# Fitting a minibinder to peptide deformylase

A cysteine in a loop was the most distinctive residue of this site on Legionellales peptide deformylase, a metalloenzyme that removes the formyl group from newly made proteins. A 68-residue minibinder was modelled against the surface around it.

Target sequence: MSNYDILQIGNPILRKISTPIQTHEFGTEELKKLSDLLFKILIEHKGVGLASPQIGINKRAIVFGMKQHPIHKHLPSIPYTVLFNPSYTPISDTIIENYEGCFSVGELRGKVPRFKSICYRGYDFEGNFVEREVSDLHARVVQHEYDHLEGILFIDKIQNFASLGFKDELLKSGELLQRPKE

Starting binder: MEKIAENVYRIKFKDGDEYDLRIEKVKDKNGRDRYIVFIGVIFFVAQLRKEPYTPEELEEVLRELEEL

In silico complex, binder last:
């Protein structure tokens, strides 16, 4: 278990704009350690995404990825990626509303509209350019983690607050795993 | 699999991982039963497969999931 706590809503660091990685920081042992740390914490918490401010590091860094589904190849594969100075643009105007949650917001979930498809960009710890066109879950995760770098939490983007609830209650009602709306 | 609500099930894998899923019955263009499966992926929700499952395919995938 790493010694970093994941910061919870109410901690002011979660509301700050994260500081860009400067050109001279790429390729350094310090940035490699940050990259390795983000990946380690993601794996330890069995998460699909994490942003650097969630562990108290006010840098524009995100990590994401997903364990392959054990027996079905239809579940999207999201390669484990640590991305510095990320940005994205929508590929189309299609918006999908679906449930999200966050390590920093306990067991609450809520429906959040996101672009269905995006092109995201950024750099690895060595400064190599990374660019990908992605859709659905992969796109949603990247948009979610990017928002943390702007001090934005998913609860800020819930359009219908009737969708806000605790995970177990939303499971009991059948709401949490409903078909997403366009 | 543990039923936790109407059409909602929890699967516990041998490695300790848990997933919650919901099975939705739909009709194809010929009126035949087909199934769509939504799965919770930690804080997000994904459709397990784009194409709806036939009853036989659904039975097979659930059996395979229970073996893990």
């Amino acid at each position: 278990m790493s010694n970093y706590d994941i910061l919870q809503i109410g901690n002011p660091i979660l509301r700050k704009i994260s500081t860009p990685i400067q050109t001279h920081e790429f390729g350094t042992e310090e940035l490699k350690k940050l990259s390795d740390l983000l990946f380690k914490i993601l794996i330890e918490h069995k998460g699909v995404g994490l942003a650097s401010p969630q562990i108290g590091i006010n840098k524009r860094a995100i990590v994401f990825g997903m364990k392959q589904h054990p027996i079905h190849k239809h579940l999207p594969s999201i390669p484990y990626t640590v991305l510095f100075n990320p940005s994205y643009t929508p590929i189309s105007d299609t918006i999908i509303e679906n449930y999200e949650g966050c390590f920093s917001v306990g067991e609450l979930r809520g429906k959040v509209p996101r672009f269905k498809s995006i092109c995201y960009r950024g750099y690895d710890f060595e400064g190599n350019f990374v660019e990908r066109e992605v859709s659905d879950l992969h796109a949603r995760v990247v948009q979610h983690e990017y928002d943390h770098l702007e001090g934005i939490l998913f609860i800020d983007k819930i359009q219908n607050f009737a969708s806000l609830g605790f995970k177990d209650e939303l499971l009991k009602s059948g709401e949490l795993l409903q078909r997403p709306k366009e | 699999m543990e039923k936790i609500a109407e059409n909602v099930y929890r699967i516990k894998f041998k490695d300790g991982d848990e997933y919650d899923l919901r099975i939705e019955k739909v009709k194809d263009k010929n009126g035949r039963d087909r199934y769509i499966v939504f799965i919770g992926v930690i804080f997000f929700v994904a459709q397990l497969r784009k194409e709806p499952y036939t009853p036989e395919e659904l039975e097979e995938v659930l059996r395979e999931l229970e073996e893990l």

Binder F43 rested against that cysteine, target C102, while binder F44 lay among target L137, V141 and H144. The structures and effects described here were all computed, and none was confirmed by experiment. Each variant was made from, and compared with, the best design so far, called the incumbent.

## E64I

E64I left predicted affinity essentially unchanged. The glutamate in the binder's helix had leaned on target I71, whereas isoleucine found no lasting partner. Elsewhere, binder Y19 gained a hydrogen bond to target H72 and binder I4 left target L171, changes that may have offset each other. The starting design remained the incumbent.

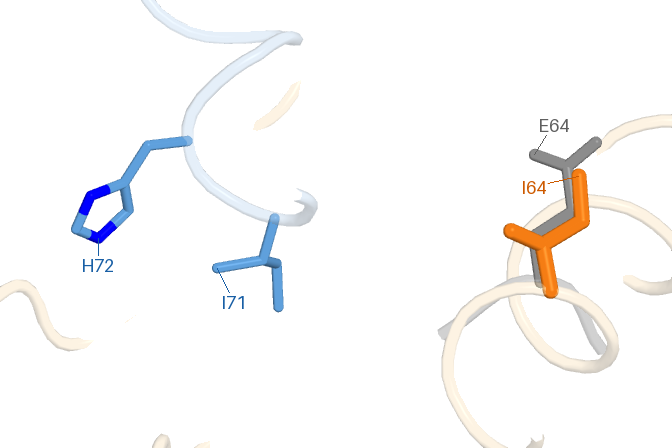
E64I is shown with target I71 and H72, with the old side chain in gray, the new one in orange and target residues in blue. Throughout, dashed lines are the polar contacts of just the one model drawn; the description keeps to bonds found in a majority of the models.

## L21T

Predicted affinity fell sharply with L21T, which was discarded. Leucine and threonine both merely grazed target L177 from the binder's third strand, so the contacts did not explain the loss.

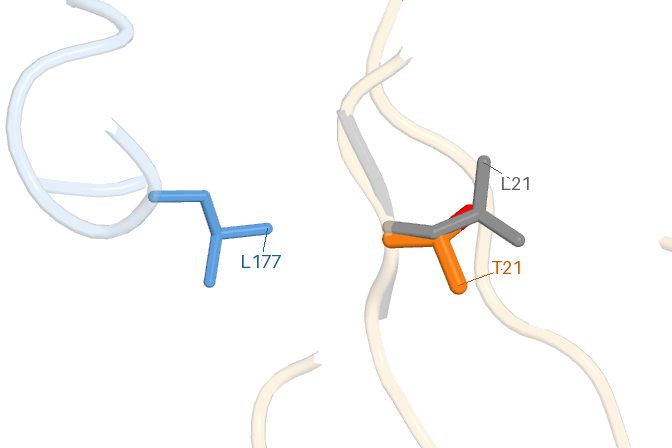
L21T is shown beside target L177.

## V8H/A46L/L48M

V8H/A46L/L48M was expected to reduce affinity greatly. Binder H8 and L46 made closer contact with target L171 and L137, respectively, but M48 gave up the leucine's packing against target H72 and L75. Binder I4, A5 and F44 also lost contacts. The larger side chains at 8 and 46 may have shifted the binder, although no mutation could be blamed individually. None was kept.

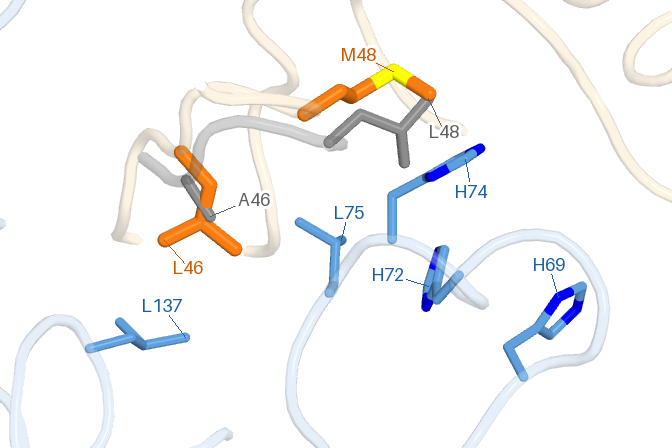
L48M and A46L are shown with target H69, H72, H74, L75 and L137.

## R22K

With R22K, predicted affinity decreased. Lysine preserved the charge and the contact with target L177, and even added a hydrogen bond to the backbone of target G174. Nearby, binder F38 exchanged target P180 for Q178. Arginine's broad, flat tip perhaps fitted this loop better, and arginine stayed.

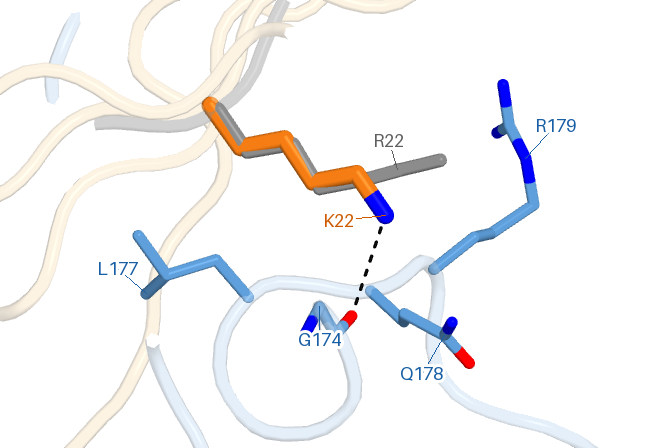
R22K is shown with target G174, L177, Q178 and R179.

## Y53F

Y53F made no appreciable difference to predicted affinity. The tyrosine, in a binder loop, had only brushed target H72, and phenylalanine made no persistent contact. The hydroxyl apparently mattered little at this stage, and the incumbent stood.

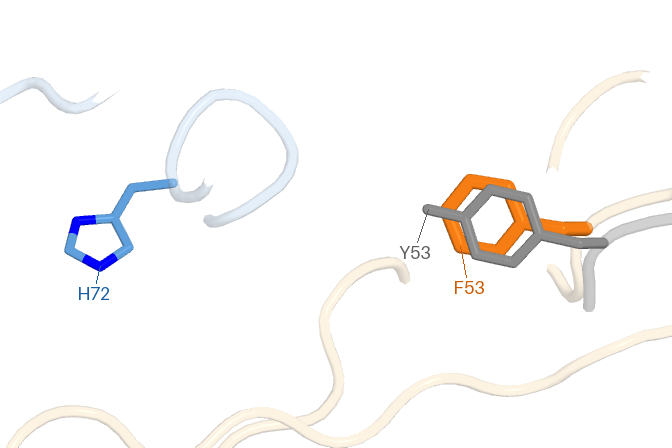
Y53F is shown near target H72.

## D15K

D15K brought a large decrease in predicted affinity and was rejected. The aspartate had formed a salt bridge from a binder loop to target K67. Lysine would put like charges together there, but the variant could not be placed reliably on the target, so repulsion remained an inference.

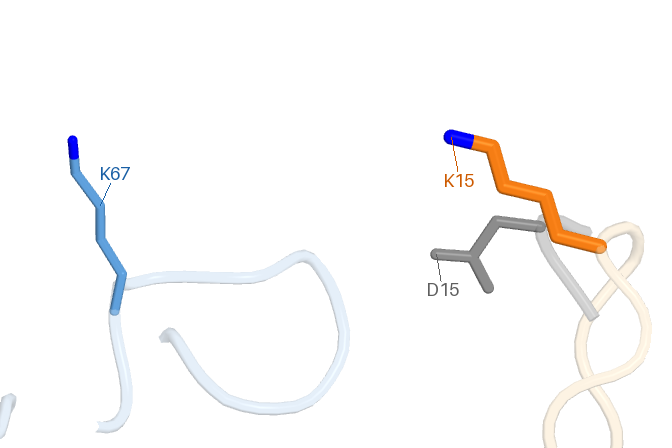
D15K is shown with target K67.

## V61I

V61I was expected to enhance affinity and became the incumbent. Valine in the binder's helix had rested on target H72, while isoleucine only skimmed target K73. Binder F13, however, gained contact with target H69. The benefit may have been indirect, though that contact had also appeared in variants that brought no gain.

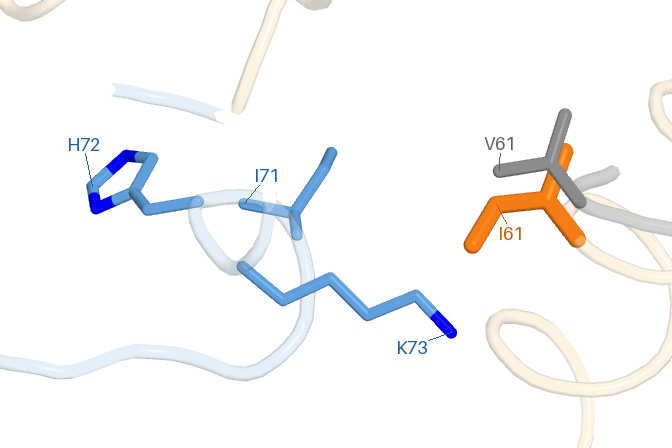
V61I is shown with target I71, H72 and K73.

## I42G

Predicted affinity increased with I42G, which was carried forward. Isoleucine had lain against target K46, whereas glycine came only lightly against target V48. Glycine permits backbone angles that a branched residue resists, so it plausibly eased the turn that presented binder F43 and F44.

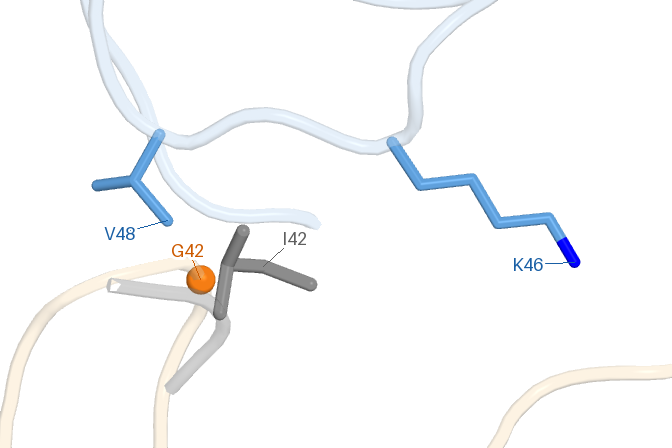
I42G is shown with target K46 and V48.

## A5G/L21N/I36Y

A5G/L21N/I36Y raised predicted affinity, and all three mutations entered the incumbent. Binder Y36 lay against target R179, which isoleucine had hardly reached; aromatic rings pair well with arginine. G5 loosened its own contact with target K172, but neighbouring binder E6 gained a backbone hydrogen bond to that residue. Binder N21 stayed as peripheral as leucine had been.

Elsewhere, binder I11 met target I71, and binder D20 lost its salt bridge to target K167. Credit could not be divided among the mutations, but a polar residue at 21 was evidently tolerable in this combination.

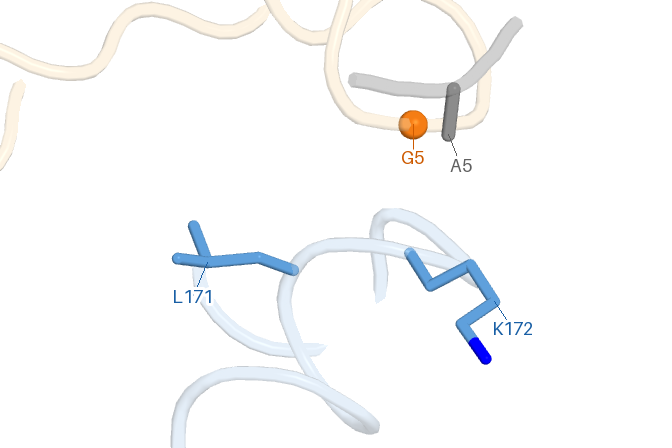
A5G is shown with target L171 and K172.

## E6R/E24K/L68E

E6R/E24K/L68E lowered predicted affinity steeply, gave no dependable binding geometry and was dropped. Binder E6 had adjoined target K172 and S173, E24 had paired with target R179, and L68 had covered target P70. Reversing acidic charges near basic residues and putting a charge on a nonpolar contact could each have contributed.

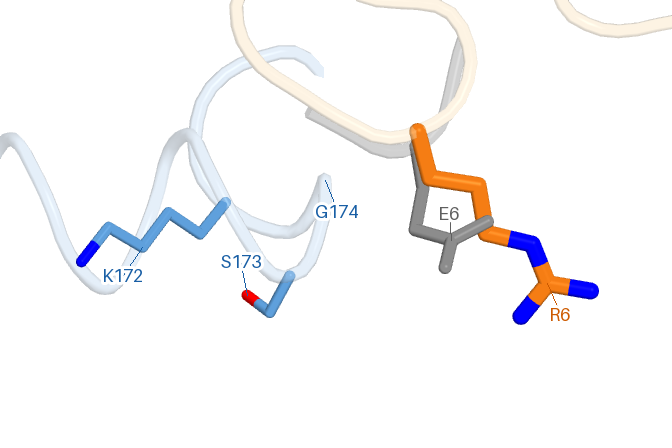
E6R is shown with target K172, S173 and G174.

## I11E/G16R/E64R

A large drop in predicted affinity followed I11E/G16R/E64R. Binder E11 traded packing on target I71 for hydrogen bonds to target H69 and H72, and binder F13 and Y19 also left I71. Binder R64 reached I71 but forfeited the salt bridge that glutamate had by then formed with target K73. Binder R16, like glycine, hardly met target K46. The new polar bonds apparently could not replace the lost packing and charge pairing, and the variant was set aside.

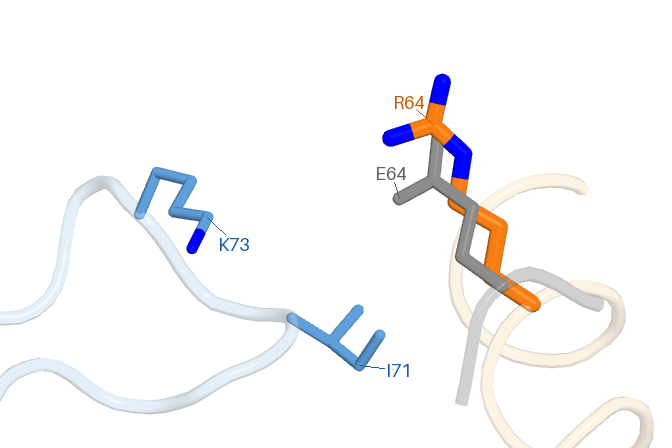
E64R is shown with target I71 and K73.

## D15T

D15T was expected to reduce affinity substantially and was not retained. Threonine lost the salt bridge to target K67 and found no stable substitute. Binder D17 also lost its pairing with target K46, and binder I11 and Y19 slipped off target I71. Since both a neutral and a positive replacement fared poorly, the negative charge at 15 probably helped to anchor this region.

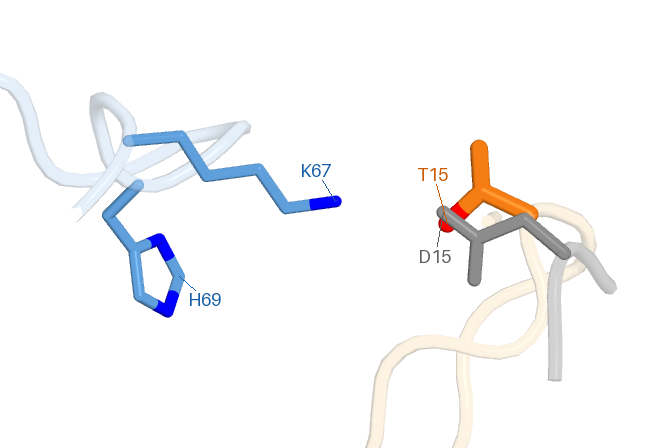
D15T is shown with target K67 and H69.

## E6H/D20F/R22I

Predicted affinity decreased greatly with E6H/D20F/R22I, so the incumbent stayed. Binder E6, D20 and R22 had lined the target segment from L171 to L177. Their replacements yielded no trustworthy model of the complex, leaving the individual effects unknown.

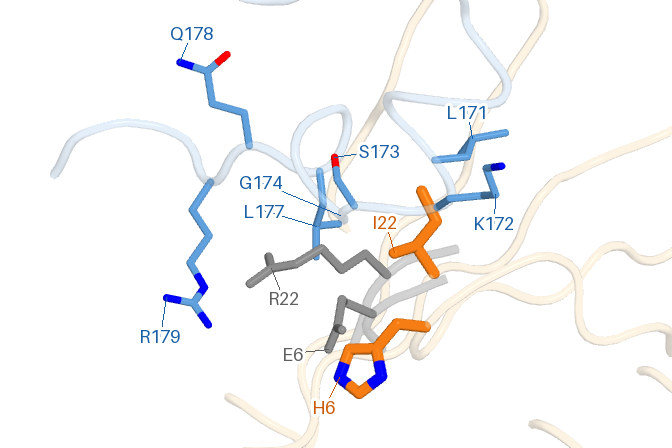
R22I and E6H are shown with target L171, K172, S173, G174, L177, Q178 and R179.

## D20T

D20T also caused a large decrease in predicted affinity and was discarded. Threonine touched target L171 just as aspartate had, but binder I4 lost L171 and binder I11 lost target I71. The incumbent no longer had a salt bridge here, so the local contacts gave no clear explanation. The acid may still have offset nearby positive charge from binder R10 and target K167.

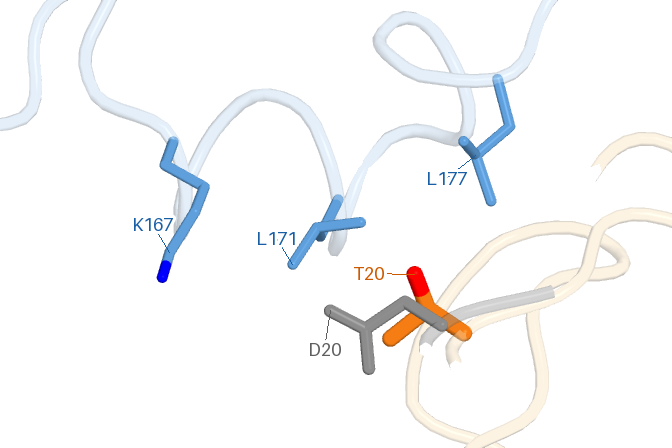
D20T is shown with target K167, L171 and L177.

## F13M

F13M was expected to reduce affinity markedly. The ring on the binder's second strand had fitted against target H69 and I71, while methionine held neither. Binder I11 also left I71, and binder D15 and D17 both lost target K67. A rigid aromatic side chain seemed to organize this whole patch, and phenylalanine was retained.

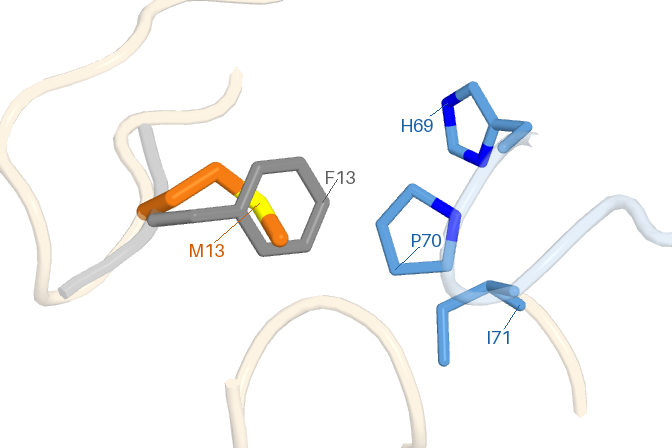
F13M is shown with target H69, P70 and I71.

## R22K/F43L/R49A

R22K/F43L/R49A sharply decreased predicted affinity, left the binder's placement uncertain and was rejected. Binder F43 had nestled against target G101, C102, F103 and R109, with a backbone hydrogen bond to G101. Binder R22 had met target G174 and L177, and binder R49 had met target H74. Leucine may have filled the ring's space poorly, but R22K had already been unfavorable alone, so the loss could not be assigned to F43L.

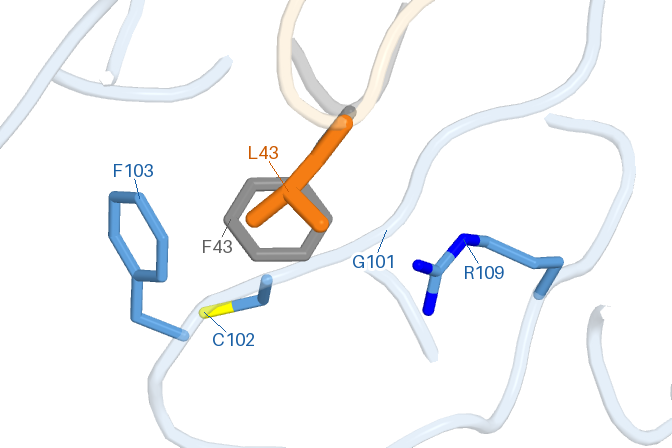
F43L is shown with target G101, C102, F103 and R109.

## E6S

Predicted affinity decreased with E6S, and glutamate was kept. Serine preserved the backbone hydrogen bond to target K172 but lost contact with target S173. Glutamate's reach, or its charge near the target lysine, probably added something beyond the backbone bond.

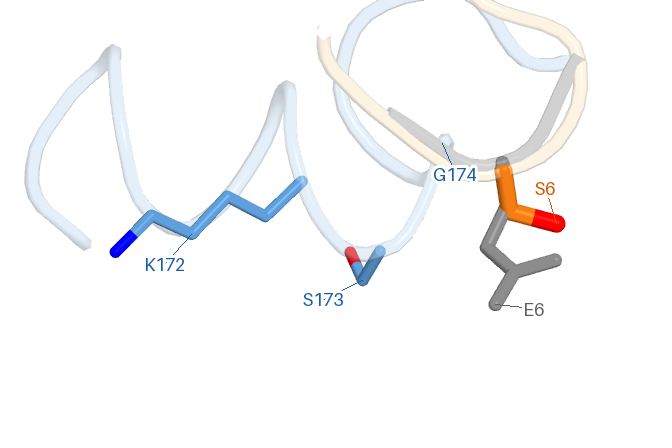
E6S is shown with target K172, S173 and G174.

## What the target wants from a binder

The best design carried A5G/L21N/I36Y/I42G/V61I. Its interface was modelled with confidence, and its predicted affinity was far above that of the starting binder.

Final sequence: MEKIGENVYRIKFKDGDEYDNRIEKVKDKNGRDRYYVFIGVGFFVAQLRKEPYTPEELEEILRELEEL

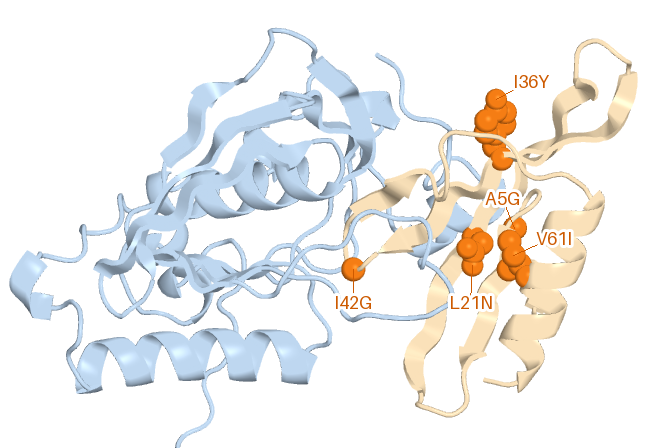
The final complex is shown with the target in pale blue, the binder in pale orange and the side chains that differ from the start as orange spheres.

The predictions favored a loop with glycine at binder position 42, leading into F43 against target C102 and F44 against target L137, V141 and H144. Neither ring was tested alone. Around target H69 and I71, they favored an aromatic residue at binder 13, accompanied by I11 and Y19, with isoleucine at 61 in the helix.

On the charged rim, the models preferred aspartate at binder 15, opposite target K67, and acidic residues at 6 and 20. Arginine did better than lysine at binder 22 beside target L177. Binder E24, Y36 and F38 surrounded target R179, although their separate contributions were not isolated.

The predictions argued against removing those acids, placing positive charges opposite the target's basic residues, or giving up the ring at 13. Added hydrogen bonds did not by themselves raise predicted affinity when the surrounding packing was disturbed.